# Side-chain swaps in an antibody against a bacterial PUA domain-containing protein

The target, a bacterial PUA domain-containing protein: LKTKGSMMIDTGAVAALHLGKSLLSVGVTGIEGDFHKGDAICILNTDKHEIARGLTNYAASDAKKIMGHKSSAFENILGYGGCAEMIHRDDLVLHAGKKS

The starting antibody Fv, with heavy and light chains each numbered sequentially: VH: QVQLQESGPGLVKPSQTLSLTCTVSAYSMDDDDLWNWIRQHPGKGLEWIGYIIYGELTFYNPSLKSRVTISRDTSKNQFSLKLSSVTAADTAVYYCARSNLVSDDQSWGQGTTLTVSS VL: DIQMTQSPSSLSASVGDRVTITCRASQNVLGDLAWYQQKPGKVPKPLIYSISFLQSGVPSRFSGSGSGTDFTLTISSLQPEDVATYFCHQDVNSPSTFGAGTKLELK

Every structure here is a computer model, and every binding outcome is a prediction rather than a measurement.

## Light Asp32→Asn

Does predicted binding survive light Asp32→Asn intact? Yes, and it improves. In CDR-L1, the aspartate only grazes target Val26 and Gly68, while asparagine hydrogen-bonds to the Gly68 backbone. Its neutral amide can donate a hydrogen bond, which plausibly suits this loop better than a carboxylate. The swap carries forward.

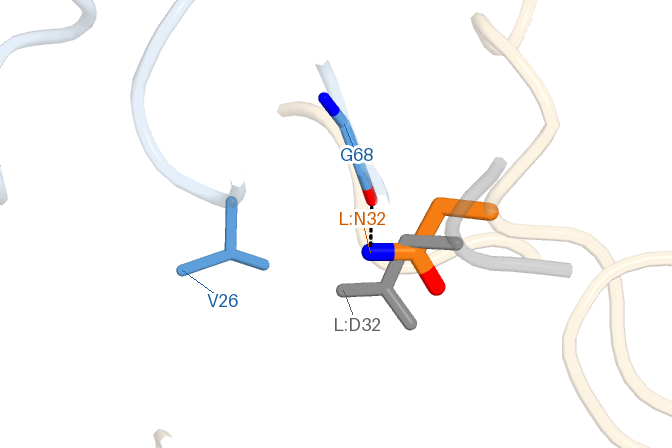
Light Asp32→Asn beside target Val26 and Gly68, with the old side chain gray, the new one orange and target residues blue. Throughout, dashed lines are the polar contacts of just the one model drawn; a bond that most other predictions lack is treated as absent in the text.

## Light Gly31→Arg

What's the predicted outcome of light Gly31→Arg? A large reduction in binding. Glycine hardly reaches target His69, whereas arginine packs against it and forms a hydrogen bond. Meanwhile, heavy Val102 loses a backbone hydrogen bond to target Ser71. The contacts leave such a large drop unexplained, though CDR-L1 may need glycine's flexibility.

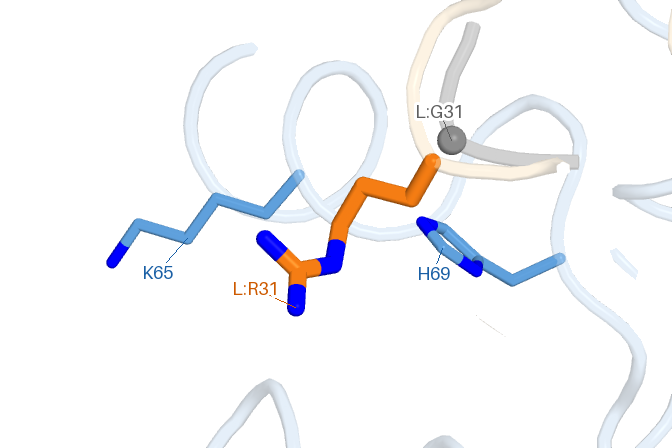
Light Gly31→Arg with target Lys65 and His69.

## Heavy Asn100→Gln

Does binding get worse or better with heavy Asn100→Gln? Most likely neither. This CDR-H3 position keeps its backbone hydrogen bond to target Lys70 despite the longer side chain. The bond between heavy Val102 and target Ser71 disappears again, so that loss alone seems cheap. Asparagine stays.

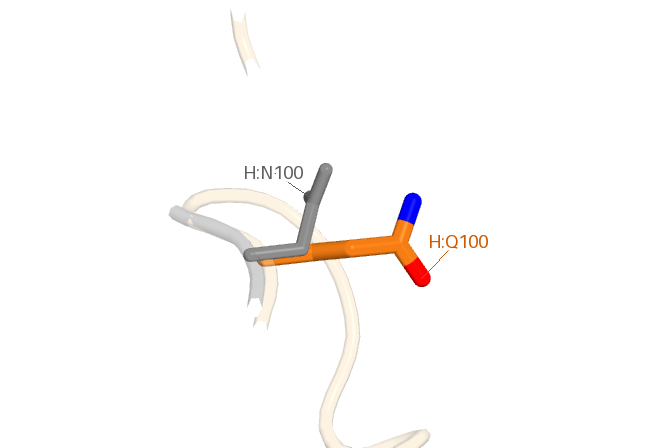
Heavy Asn100→Gln, with no target residue near enough to draw.

## Heavy Val102→Leu, light Gly31→Pro and light Ser50→Arg

After these three swaps, how well is the antibody predicted to bind? Far less well than before. Heavy Leu102 keeps backbone bonds to target Ser71 and Ser72 and adds packing on Leu24, while light Pro31 rests against target His69.

In CDR-L2, however, light Ser50's hydrogen bond to target His69 gives way to an arginine that only brushes Ala73. The pose shifts, and light Asn32 loses its bond to target Gly68. A stiffer loop or a bulkier side chain could be responsible, but the effects can't be separated.

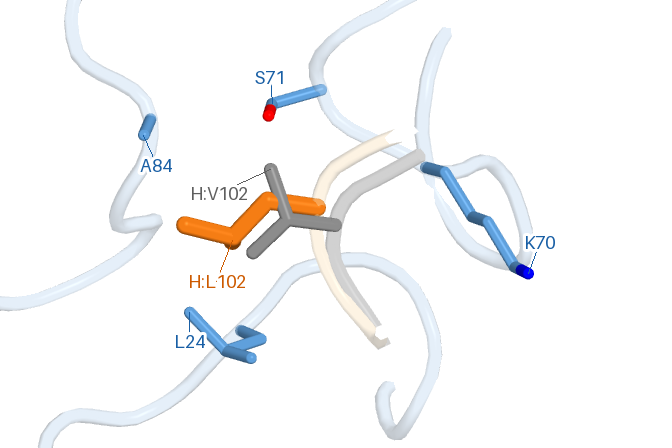
Heavy Val102→Leu with target Leu24, Lys70, Ser71 and Ala84.

## Heavy Leu101→Lys

Is predicted binding stronger or weaker with heavy Leu101→Lys? Neither; it is about equal. Leucine sits against target Leu24, while lysine leans on Val26, and light Asn32's bond to target Gly68 drops out. Lysine's long hydrocarbon stem may provide enough substitute packing. Leucine remains.

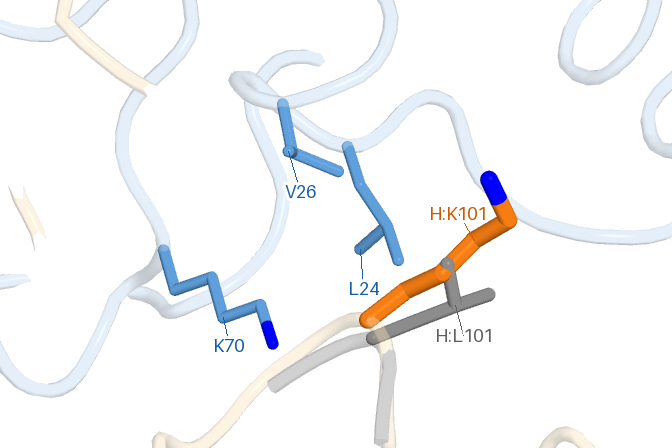
Heavy Leu101→Lys with target Leu24, Val26 and Lys70.

## Heavy Tyr54→Arg, heavy Ser103→Gly and light Phe53→Tyr

Is this variant a predicted improvement or a regression against the best design so far? A large regression, with no reliable docked structure. Before the swaps, heavy Tyr54 in CDR-H2 covers target Ala16, Leu19 and Lys21, heavy Ser103 makes a backbone hydrogen bond to target Lys70, and light Phe53 lies against target Asn76 and Ile77. Replacing a ring with a charge on a largely hydrophobic patch looks risky, but any of the three could contribute.

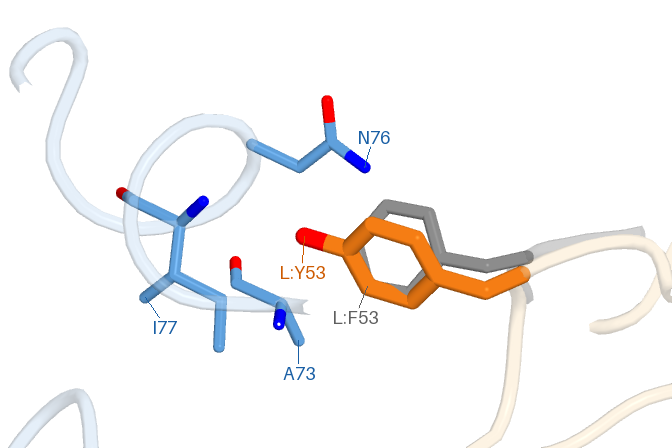
Light Phe53→Tyr, overlaid on the earlier design's pose, with target Ala73, Asn76 and Ile77.

## Heavy Tyr54→Phe, light Ser50→Glu and light Phe53→His

Does predicted binding come through these swaps intact? No, it weakens sharply, and again the antibody has no trustworthy placement. Heavy position 54 keeps a ring, but the serine bonded to target His69 becomes larger and charged, and the ring against target Ile77 becomes more polar. Disruption of CDR-L2 is plausible, though there are no new contacts to judge by.

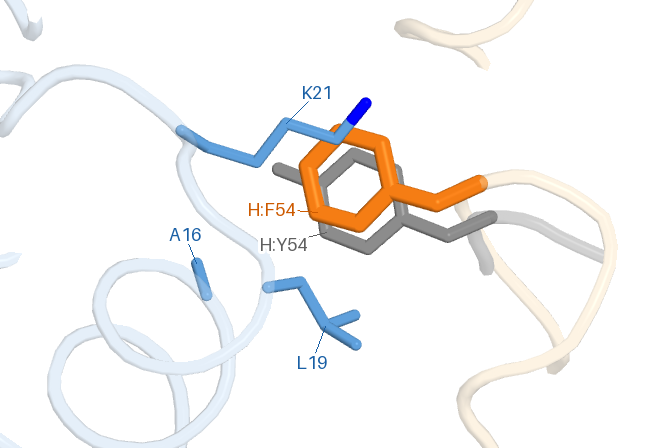
Heavy Tyr54→Phe with target Ala16, Leu19 and Lys21.

## Heavy Asn100→Ser

What does heavy Asn100→Ser do to predicted binding? It brings no meaningful shift. Serine preserves the backbone hydrogen bond to target Lys70, just as glutamine does. With three polar residues performing alike, the main chain appears to do the work. The design keeps asparagine.

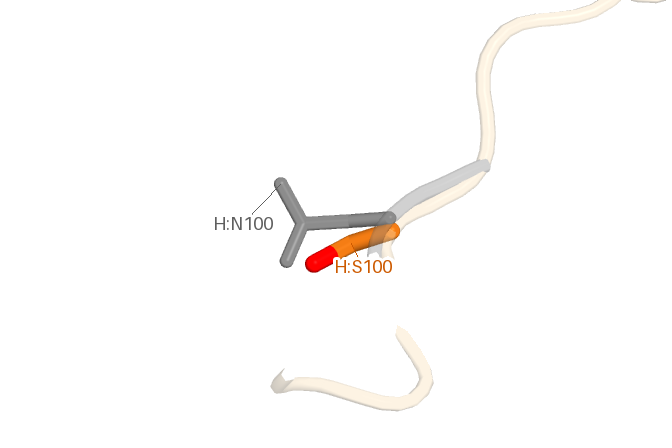
Heavy Asn100→Ser, with no target residue within drawing range.

## Heavy Tyr54→Phe, heavy Asp104→Pro and light Ser94→Leu

Does binding get worse or better with this trio? Worse, most likely. Heavy Phe54 covers the same three target residues as tyrosine, and light position 94 has no lasting contact in either form. Heavy Pro104 gives up aspartate's hydrogen bond to target Ser72, merely skimming Lys70 and Ser72.

Heavy Leu101 picks up target Val26, but the bonds from heavy Val102 to target Ser71 and light Asn32 to target Gly68 vanish. These losses may add up, with no single swap clearly responsible.

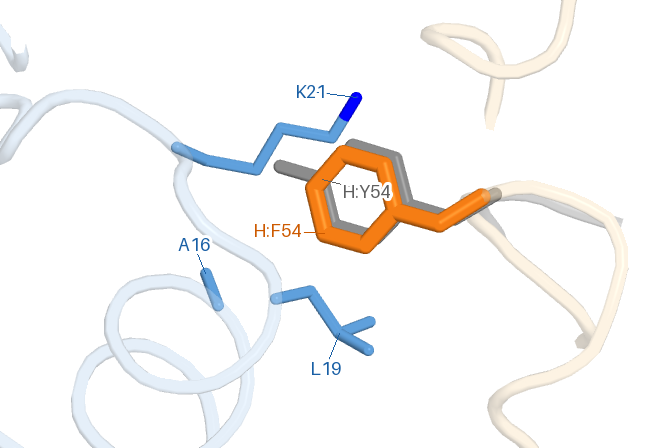
Heavy Tyr54→Phe beside target Ala16, Leu19 and Lys21.

## Light Leu30→Val

After light Leu30→Val, how well does the antibody bind? Probably better than before. Leucine touches target Thr29, whereas the shorter valine settles against Met67. Light Asn32 now bonds to target Gly68 backbone to backbone, replacing its earlier bond, and light Ser50 gains packing on target His69. A compact hydrophobic side chain seems to seat CDR-L1 more snugly. Valine joins Asn32 in the best design so far.

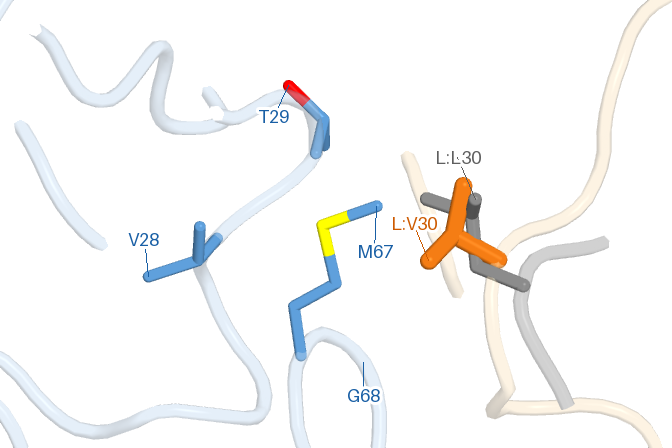
Light Leu30→Val with target Val28, Thr29, Met67 and Gly68.

## Heavy Ser28→Thr, heavy Asp104→Pro and light Asn93→Gln

Do these swaps make predicted binding stronger or weaker? Much weaker. Heavy position 28, in CDR-H1, has no steady hold on the target either way. Light Gln93, in CDR-L3, grazes target Asp10 as asparagine does, and also Thr29. Heavy Pro104 trades a backbone hydrogen bond to target Ser72 for packing. Such modest changes don't account for the size of the drop.

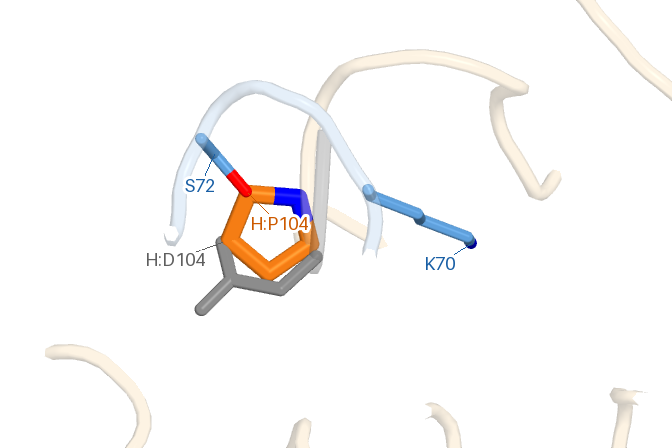
Heavy Asp104→Pro with target Lys70 and Ser72.

## Heavy Asp104→Pro

Is heavy Asp104→Pro alone an improvement or a regression over the best design so far? Neither; it is predicted to perform on par. The bond to target Ser72 gives way to glancing contact with Lys70 and Ser72, while heavy Leu101 adds packing on target Val26, perhaps compensating. The earlier declines with proline therefore probably involve its companion swaps, alone or combined with it. Aspartate stays.

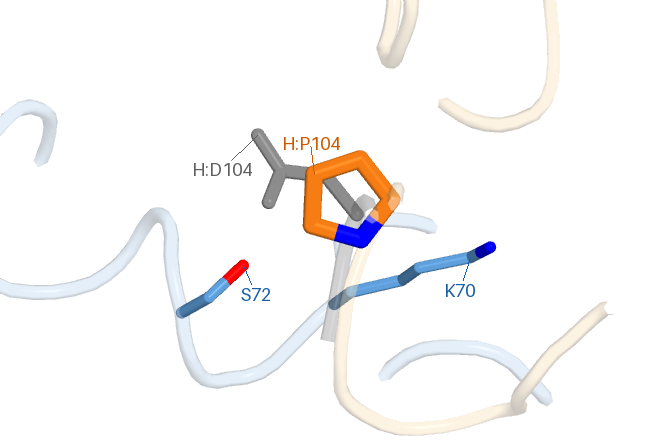
The lone heavy Asp104→Pro swap with target Lys70 and Ser72.

## Light Val30→Gly

Is binding expected to survive light Val30→Gly intact? No, it weakens. Glycine has no side chain to rest on target Met67 and makes no stable replacement contact. Since valine beats both leucine and glycine, this spot seems to want a modest amount of hydrophobic bulk.

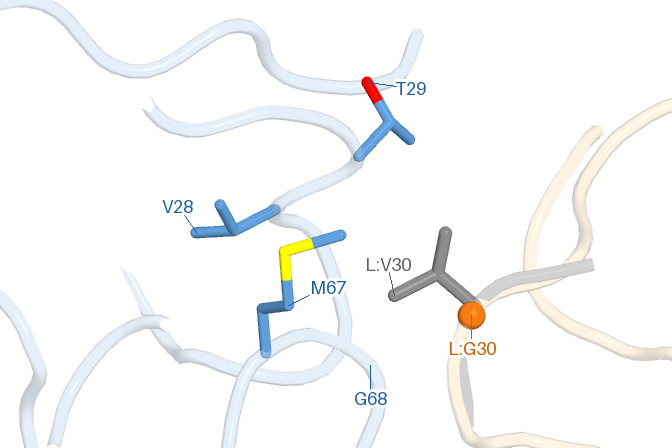
Light Val30→Gly with target Val28, Thr29, Met67 and Gly68.

## Heavy Asp30→Arg, light Leu33→Phe and light Val92→Thr

What's the predicted binding outcome of these three swaps? An improvement. Neither heavy position 30 nor light position 33 steadily touches the target before or after, and light Thr92 brushes target Asp10 and Thr29 just as valine does.

The new contact comes from an unchanged neighbor: heavy Asp31 forms a salt bridge with target Lys21. Reversing the adjacent charge might help orient that aspartate, but no variant isolates the cause. All three swaps carry forward.

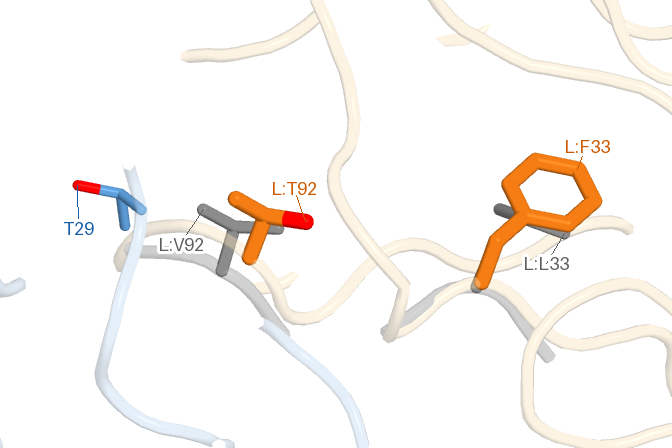
Light Val92→Thr and light Leu33→Phe with target Thr29.

## Heavy Tyr54→Lys, heavy Leu101→His and light Ser50→Gly

Does binding get worse or better with this combination? Much worse, most likely. Heavy Lys54 loses tyrosine's hold on target Ala16, Leu19 and Lys21, and heavy His101 moves from target Leu24 to Val26. Light Gly50 gives up both the hydrogen bond and the packing on target His69.

The salt bridge also goes, as do the contacts of heavy Leu57 with target Ala15 and heavy Phe59 with target Thr11. Light Gly31, Asn32 and Thr92 gain contacts with target Met67, Gly68 and Thr29, respectively, but apparently cannot offset such broad losses.

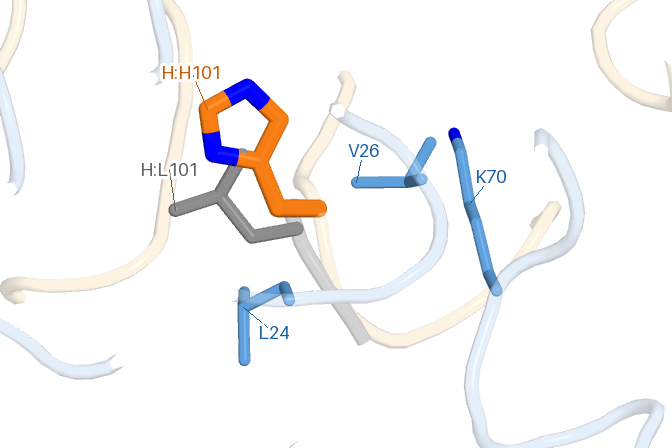
Heavy Leu101→His with target Leu24, Val26 and Lys70.

## What this target wants from a binder

The best design overall combines heavy Asp30→Arg with light Leu30→Val, Asp32→Asn, Leu33→Phe and Val92→Thr. It is predicted to bind far better than the starting antibody, with moderate confidence in the modeled interface.

Its sequence: VH: QVQLQESGPGLVKPSQTLSLTCTVSAYSMRDDDLWNWIRQHPGKGLEWIGYIIYGELTFYNPSLKSRVTISRDTSKNQFSLKLSSVTAADTAVYYCARSNLVSDDQSWGQGTTLTVSS VL: DIQMTQSPSSLSASVGDRVTITCRASQNVVGNFAWYQQKPGKVPKPLIYSISFLQSGVPSRFSGSGSGTDFTLTISSLQPEDVATYFCHQDTNSPSTFGAGTKLELK

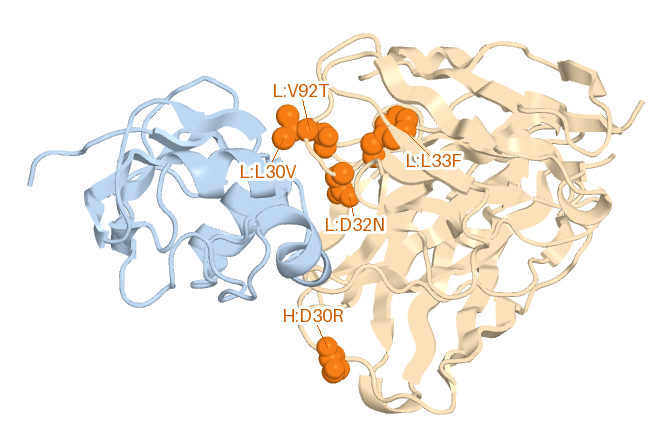
The final complex, with the target pale blue, the antibody pale orange and side chains that differ from the start as orange spheres.

On the heavy chain, the predictions favor aromatic and hydrophobic side chains, Tyr54, Leu57 and Phe59, over the target's helical patch from Thr11 to Leu19, with acidic heavy Asp31 meeting target Lys21. CDR-H3 holds target Lys70 through Ser72 mainly by backbone hydrogen bonds, and it tolerates several single swaps at heavy positions 100, 101 and 104.

On the light chain, they favor compact Val30 against target Met67, neutral Asn32 at target Gly68, small polar Ser50 at target His69 and aromatic Phe53 against target Asn76 and Ile77.

They argue against arginine at light position 31 and glycine at light position 30. Positive charges at heavy position 54 and replacements of light Ser50 or Phe53 also look unpromising, although these appear only alongside other swaps.